Biochemist: The target is a CULT domain-containing protein from Desulfobacterales, possibly just one domain of it: MLNSFVEDETEDNLSDQEEYIFCRQCHNMITTPAERIEVRGSHRHTFANPHGIVFEIGCFRTVKGCGHAGPVSTDFSWFSGFSWRIAVCIKCLTHLGWLFASPDQGHFHGLILDRLITQ

The starting design is a 64-residue minibinder: MDYKKILEEIAQLDDESFEEKMRIVLRILREEGDEEARYWYRKFRRVYIERLLRRDFPGYPKKQ

Folding the sequences together gives this model.
């Protein structure tokens, strides 16, 4: 075997380079940078809701560290055509964002970026 | 401990104090884990989620 040394070197580097995204409140693992996606041309969006609360969200495909609560709602969704449910940290229940779902467009999470920490 | 009275008191707090105290009580109830604690965990959690739904929904104001 002429290339065995390359395989050994890459194994060590891979283990040192993983990043994770955690709940800032309790450090439960929520997702990873590899799950980031763009929705309507951007990963990041800044929205205000009717109460004047401003959220900066990042869009993610798969989120394993959240539980979903409340009824499915279509009221006032920032993403036309998507319904939503609240997404909370499954460990500490901090509100981390929303699951957005559409019959025609699939689903994604919008996570509130200042309630997360990447490490 | 009178959890009904505690829940009623926490429900009257402003949003910041409400969230702080609810997270503390929910953590305590989850850590206790017995049948009474599980019953009250569900009651406190419902009140918590309902208040989040009223405040933090992801949408624009309705058009007038």
């Amino acid at each position: 075997m002429l290339n065995s040394f390359v395989e050994d070197e890459t194994e060590d580097n891979l283990s040192d380079q993983e990043e994770y995204i955690f709940c800032r409140q309790c450090h439960n693992m929520i997702t990873t940078p590899a799950e980031r996606i763009e929705v309507r041309g951007s990963h990041r969006h800044t929205f205000a809701n009717p109460h004047g609360i401003v959220f900066e969200i990042g869009c993610f495909r798969t989120v394993k560290g959240c539980g979903h609560a409340g009824p499915v709602s279509t009221d006032f969704s920032w993403f036309s055509g998507f319904s939503w449910r609240i997404a909370v940290c499954i460990k500490c229940l901090t509100h981390l964002g929303w699951l957005f779902a559409s019959p025609d467009q699939g689903h994604f999470h919008g996570l509130i970026l200042d309630r997360l920490i990447t490490q | 401990m009178d959890y009904k009275k505690i829940l009623e008191e926490i429900a009257q707090l402003d949003d910041e104090s409400f969230e702080e105290k609810m997270r503390i009580v929910l953590r305590i109830l989850r850590e206790e884990g017995d049948e009474e604690a599980r019953y009250w965990y569900r009651k406190f959690r419902r009140v918590y989620i309902e208040r989040l739904l009223r405040r933090d929904f992801p949408g624009y104001p309705k058009k007038q």

Where do they meet?

Structural biologist: The structures and the effect of every mutation are inferred from computed predictions, not measured. Binder helix 2 meets the target loop around K91 and L93. Helix 3 runs past target L93 and H95 and across strand residues A69, W84 and I86. The binder loop that follows lies against an aromatic cluster that includes target W78, W84, W98 and F100. This design is our first running best.

Biochemist: Is the L26->Y mutant predicted to bind worse than the running best?

Structural biologist: Yes, far worse. L26, on binder helix 2, rests against target L93, a natural pairing of two leucines. With tyrosine, the binder cannot be placed confidently. The larger ring may not fit, but that is an inference.

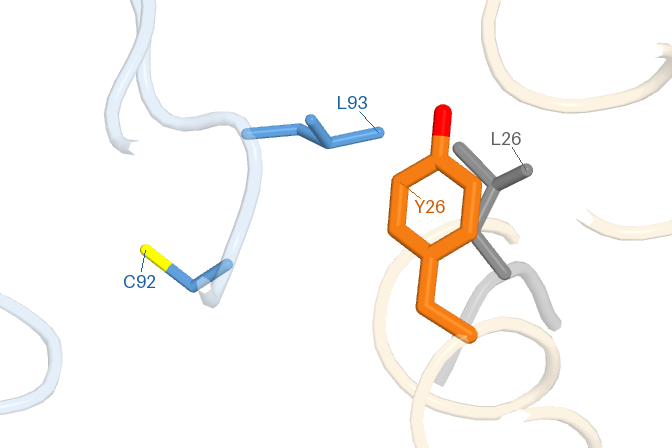
L26->Y beside target C92 and L93, with the old side chain gray, the new one orange and target residues blue. Here and below, any dashes link polar atoms that lie close in one sampled model; the description keeps to bonds found in a majority of the models.

Biochemist: Does R55->K improve predicted binding?

Structural biologist: No, it is predicted to bind worse. R55, at the end of binder helix 3, hydrogen-bonds through its backbone to target N49 and leans on target I53. Lysine keeps the charge yet gives no reliable arrangement, suggesting that positive charge alone is not enough here.

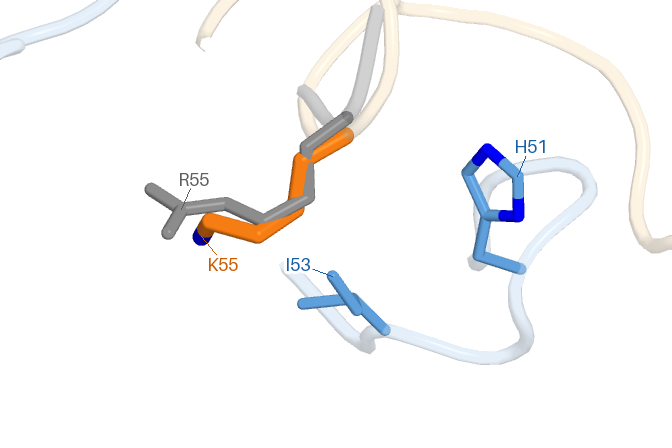
R55->K with target H51 and I53.

Biochemist: Is modelled binding diminished in the R45->L mutant?

Structural biologist: No, the prediction improves, and this becomes the running best. R45, on binder helix 3, touches target L93, whereas leucine makes no steady contact. Elsewhere, binder R23 gains a contact with target C92. The helices may settle differently, though the local contacts don't explain the gain.

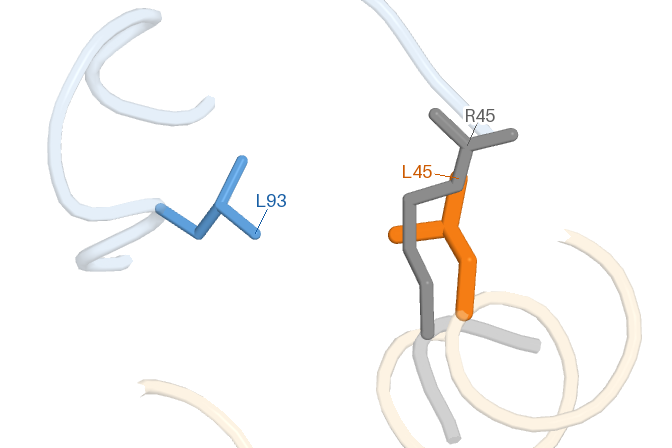
R45->L with target L93.

Biochemist: Is I49->A expected to bind more or less avidly than the running best?

Structural biologist: Less avidly, by prediction, so I49 stays. Both side chains reach from binder helix 3 to target A69, but alanine offers less hydrophobic surface and probably fills the space less well. Binder R23 also loses its contact with target C92.

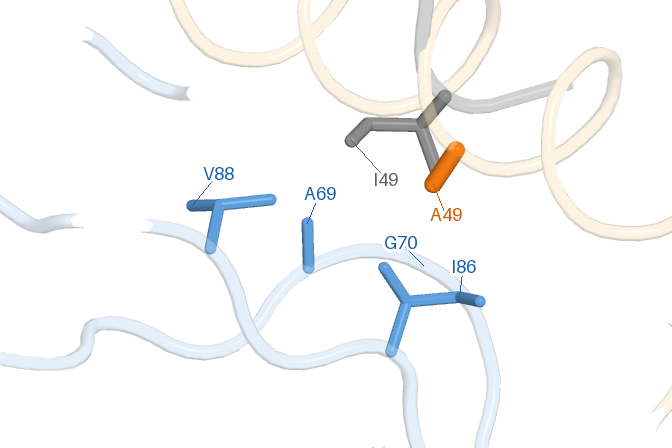
I49->A with target A69, G70, I86 and V88.

Biochemist: Does Y48->A come out worse than the running best?

Structural biologist: Yes, predicted binding is far worse. Y48, on binder helix 3, both presses against target L93 and hydrogen-bonds to its backbone. Alanine has neither ring nor hydroxyl, and the binder's placement becomes uncertain. This mutant cannot tell us which loss matters more.

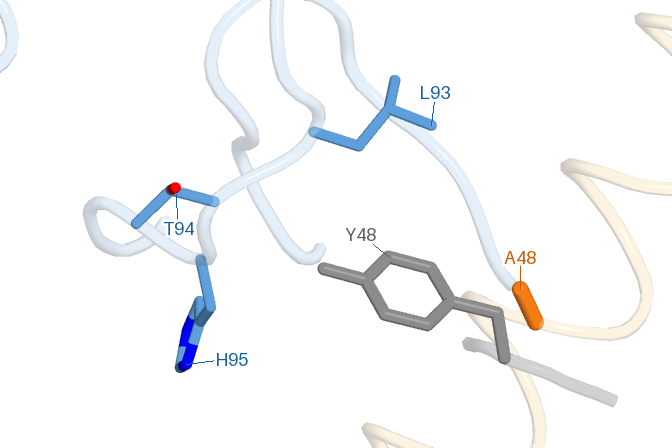
Y48->A with target L93, T94 and H95.

Biochemist: Does I49->D make for better computed binding?

Structural biologist: No, computed binding falls sharply. Binder I49 sits against target A69, and aspartate yields no trustworthy complex. Burying a charge beside nonpolar strand residues is probably costly. Together with the alanine result, this suggests the position needs a sizeable hydrophobic side chain.

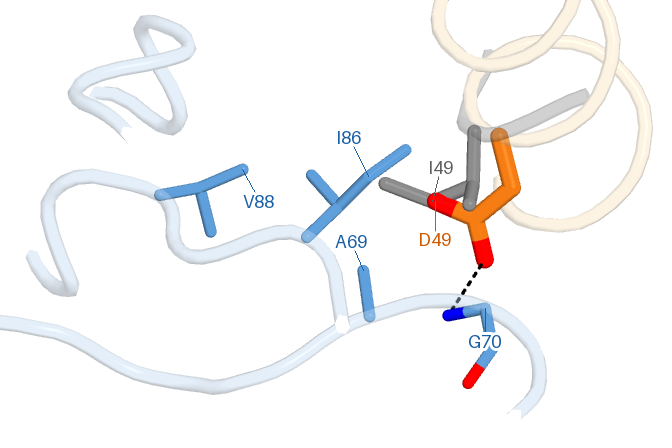
I49->D with target A69, G70, I86 and V88.

Biochemist: Is predicted binding diminished by Y60->P?

Structural biologist: No, it is predicted to strengthen, so the mutation joins R45->L in the running best. Beforehand, Y60 in the binder loop lies against target W78 and hydrogen-bonds to its backbone. Proline contacts target F76 instead. Its ring restricts the backbone, which may steady the loop enough to outweigh the lost bond.

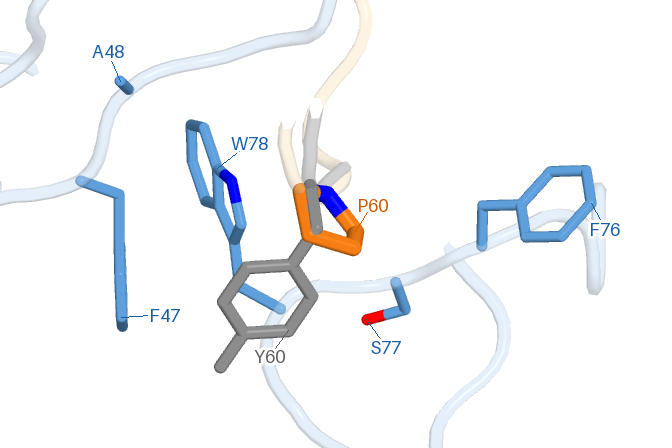
Y60->P with target F47, A48, F76, S77 and W78.

Biochemist: Would you expect G59->H to bind more or less avidly?

Structural biologist: About equally in the prediction, so G59 stays. This binder loop glycine makes backbone hydrogen bonds to target F76 and W78. Histidine keeps the W78 bond, loses the F76 bond, gains one to target W84 and touches target P50, F76 and S77. Nearby, binder F57 trades target D75 for H51, and binder P60 picks up target W78. Extra contacts need not add up to a better design.

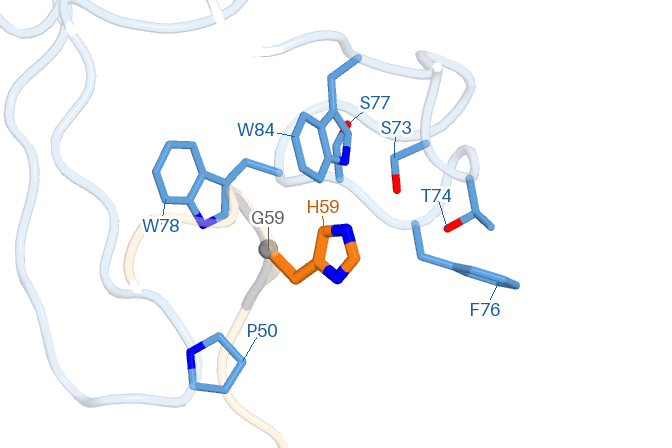
G59->H with target residues including P50, F76, S77, W78 and W84.

Biochemist: Is R55->Q modelled as a weaker binder than the running best?

Structural biologist: Yes, the prediction is weaker. Glutamine keeps the backbone hydrogen bond to target N49 and removes a positive charge close to target R115, which might seem helpful. But it loses arginine's contact with target I53, and that packing may matter more than the repulsion.

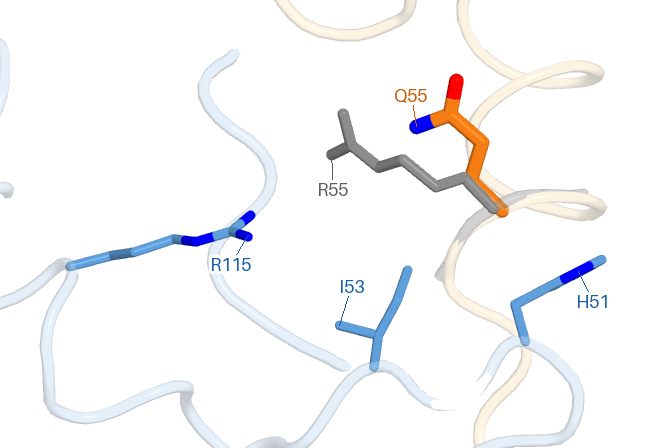
R55->Q with target H51, I53 and R115.

Biochemist: Does R54->N raise predicted binding?

Structural biologist: No, the prediction stays about the same, and R54 is retained. This position on binder helix 3 hydrogen-bonds to target H51 through its backbone. Asparagine does so too, which probably explains why the swap matters little.

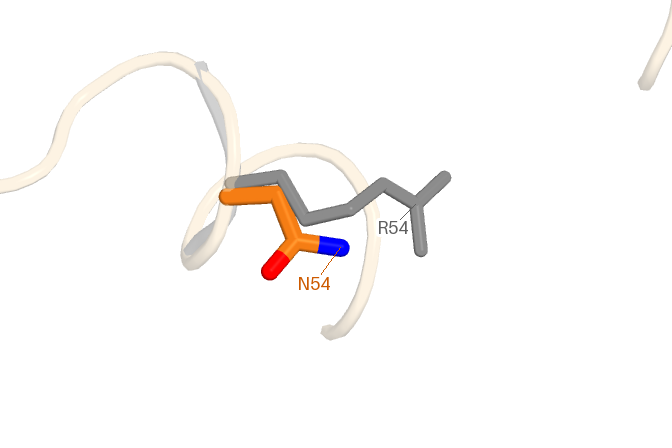
R54->N, with no target residue close enough to be drawn.

Biochemist: Is computed binding reduced in the R55->W mutant?

Structural biologist: Yes, it is predicted to drop. The backbone bond to target N49 survives and the like-charge pairing with target R115 disappears, but tryptophan lies against target H51 instead of I53. As with glutamine, losing I53 is a plausible cause, and added bulk does not compensate.

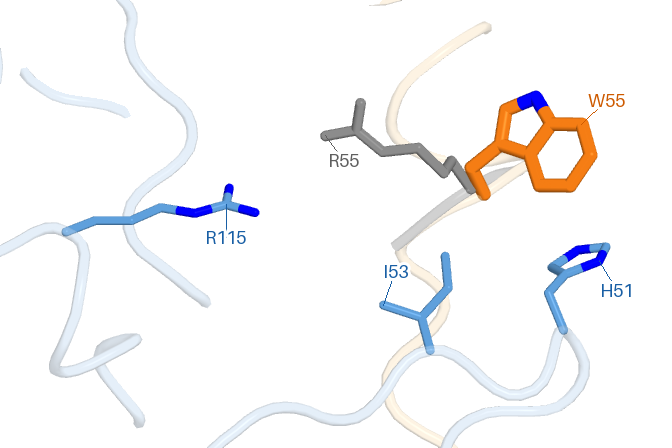
R55->W with target H51, I53 and R115.

Biochemist: Is R23->K predicted to hold the target more or less tightly?

Structural biologist: The two are computed to be about equal, so R23 stays. From binder helix 2, arginine touches target C92, while lysine hydrogen-bonds to target T94. One contact with this target loop seems to stand in for another.

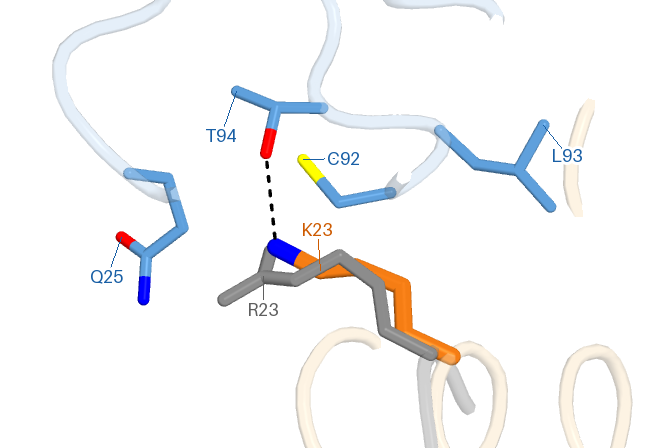
R23->K with target Q25, C92, L93 and T94.

Biochemist: Does P58->S fare worse than the running best?

Structural biologist: Yes, modelled binding is much weaker. Binder P58 nestles among target W78, W84, W98 and F100, with a backbone-to-backbone hydrogen bond to W78. Proline's rigid, nonpolar ring suits such aromatic walls. Small, polar serine presumably gives up both packing and loop shape, and no dependable placement emerges.

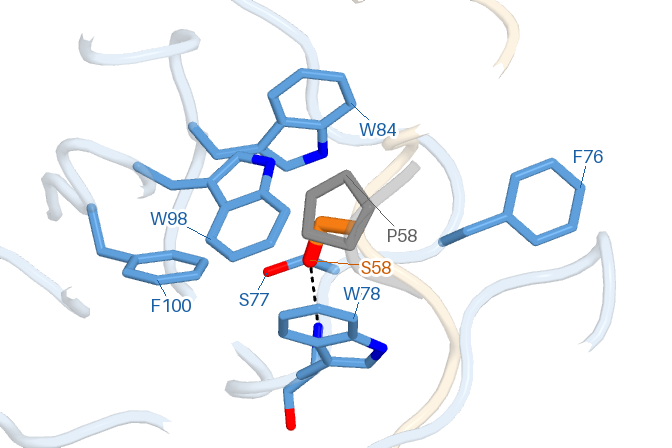
P58->S with target F76, S77, W78, W84, W98 and F100.

Biochemist: Does D56->P improve expected binding?

Structural biologist: No, it is expected to bind far worse. D56, in the binder loop, contacts target F55 and H95, hydrogen-bonds to H95 and forms a salt bridge with target R115. Its backbone also bonds to target W98. With proline, the complex is uncertain. Proline lacks the polar side chain and may force an unsuitable backbone shape.

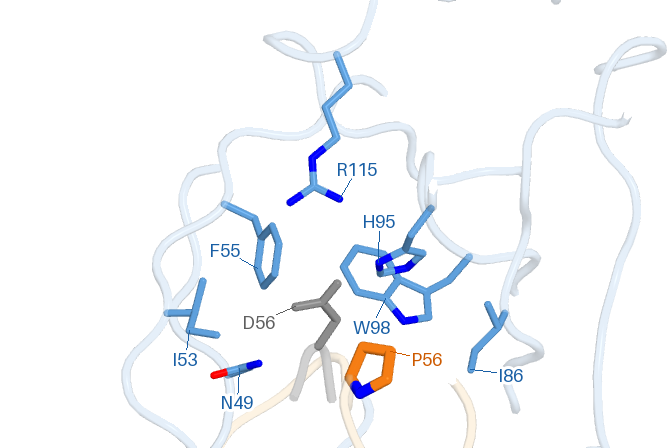
D56->P with target residues including F55, H95, W98 and R115.

Biochemist: Is modelled binding diminished by D56->Y?

Structural biologist: No, it is greatly enhanced in the prediction, and the mutation joins R45->L/Y60->P in the running best. Tyrosine gives up the salt bridge and the hydrogen bond to target H95, but lies against target F55, H95 and R115 and keeps the backbone bond to target W98. Those flat side chains seem to favor a broad ring over a charge. Since aspartate's polar bonds are replaceable, proline's trouble more likely lies in backbone shape or poor packing.

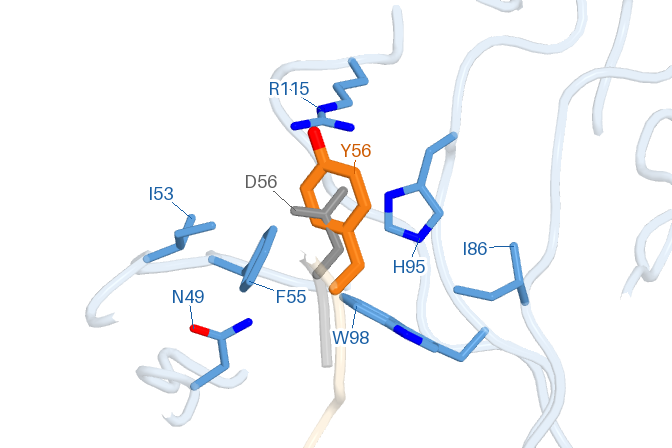
D56->Y with target residues including F55, H95, W98 and R115.

Biochemist: Is L26->I computed to bind more or less avidly than the running best?

Structural biologist: About as avidly, by prediction, so L26 stays. Both isomers touch target L93, and binder K62 gains a contact with target P50 without evident benefit. Set beside the tyrosine result, this suggests a preference for a medium-sized aliphatic side chain.

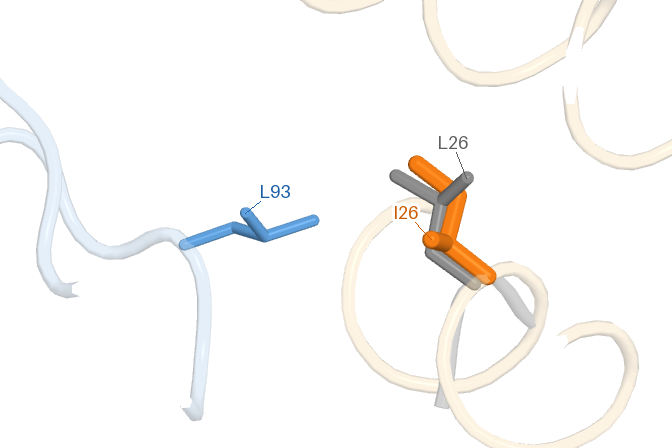
L26->I with target L93.

Biochemist: Is Y41->E worse in predicted binding?

Structural biologist: No, the predictions are comparable, and Y41 stays. On binder helix 3, it only grazes target L93, and glutamate makes no lasting contact. There is apparently little to lose here.

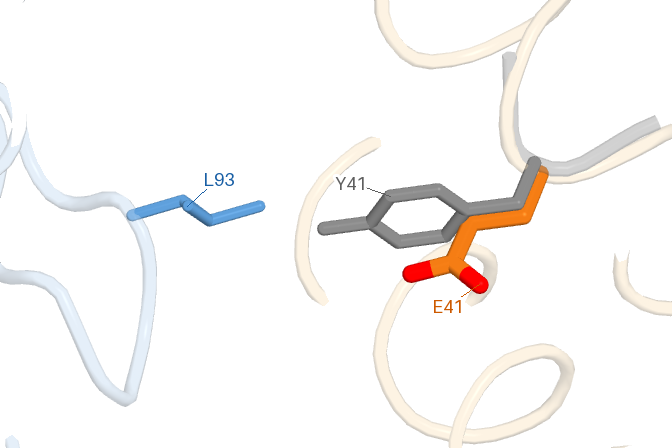
Y41->E with target L93.

Biochemist: Does Y41->S increase modelled binding?

Structural biologist: No, modelled binding is about level, so the running best stands. Serine also gives up the faint touch on target L93. With both a charged and a small polar replacement tolerated, binder position 41 looks peripheral.

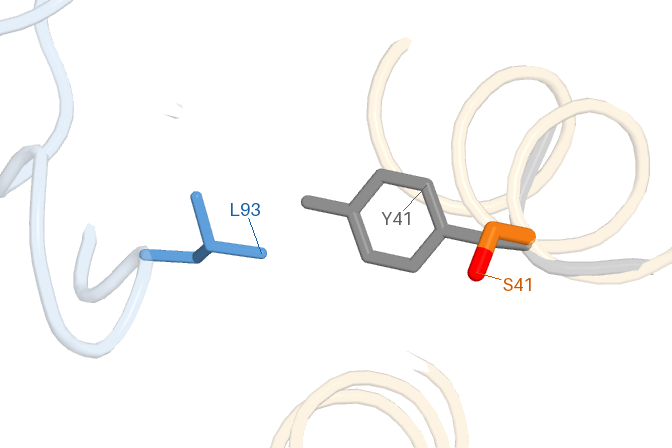
Y41->S with target L93.

Biochemist: Is expected binding diminished in the R30->K mutant?

Structural biologist: No, it is predicted to be about the same, and R30 stays. From binder helix 2, arginine hydrogen-bonds to the backbone of target K91, whereas lysine has no consistent contact. That bond seems to contribute little, perhaps because water can replace it.

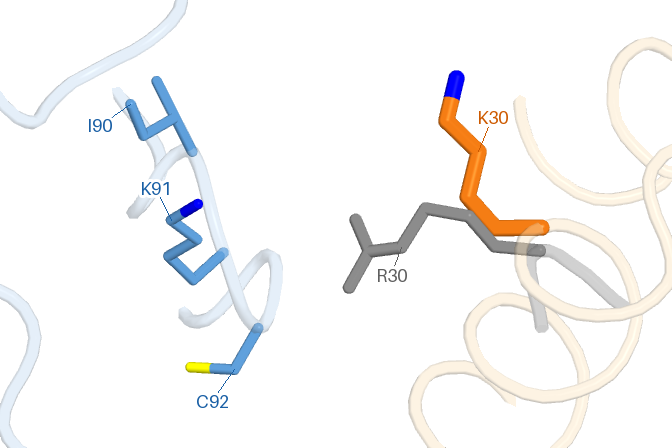
R30->K with target I90, K91 and C92.

Biochemist: Which design is best overall?

Structural biologist: The R45->L/D56->Y/Y60->P mutant, which is predicted to bind far better than the start and has a confidently modelled interface. Its sequence is: MDYKKILEEIAQLDDESFEEKMRIVLRILREEGDEEARYWYRKFLRVYIERLLRRYFPGPPKKQ

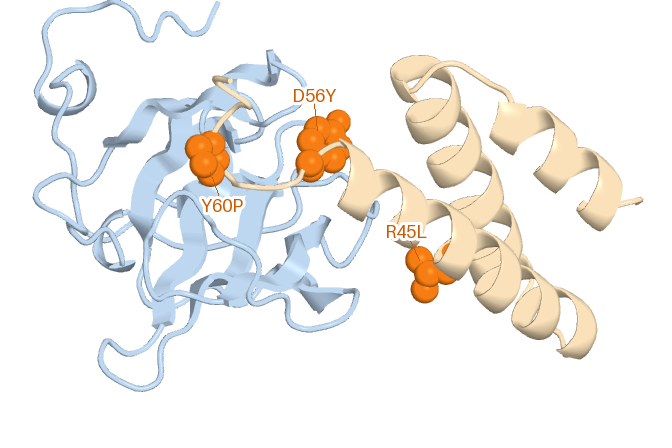
The whole final complex, with the target pale blue, the binder pale orange and the side chains that differ from the start as orange spheres.

Biochemist: So what does this target want from a binder?

Structural biologist: The predictions favor an interface carried by binder helix 3 and the loop after it. In that loop, they favor proline at 58 within the target's aromatic cluster and tyrosine at 56 against target F55, H95 and R115. Proline at 60 helps too, perhaps through loop shape, since it has no steady target contact in the final complex. Backbone hydrogen bonds from binder residues 54 to 59 tie this stretch to target N49, H51, W78 and W98.

On the binder's helices, the predictions favor tyrosine at 48 and leucine or isoleucine at 26 against target L93, a sizeable hydrophobic residue at 49 against target A69, and arginine at 55 along target I53. Leucine is preferred to arginine at 45, for unclear reasons. Binder L52, L53 and F57 also contact the target, but no mutant tests them. Binder positions 23, 30, 41, 54 and 59 tolerate the replacements tried, without gain.

Biochemist: And what should a binder avoid?

Structural biologist: The predictions weigh most heavily against tyrosine at 26, alanine at 48, aspartate at 49, proline at 56 and serine at 58. They also disfavor alanine at 49 and lysine, glutamine or tryptophan at 55. On the whole, they favor well-fitted nonpolar and aromatic packing at this site, even where it costs a hydrogen bond or a salt bridge.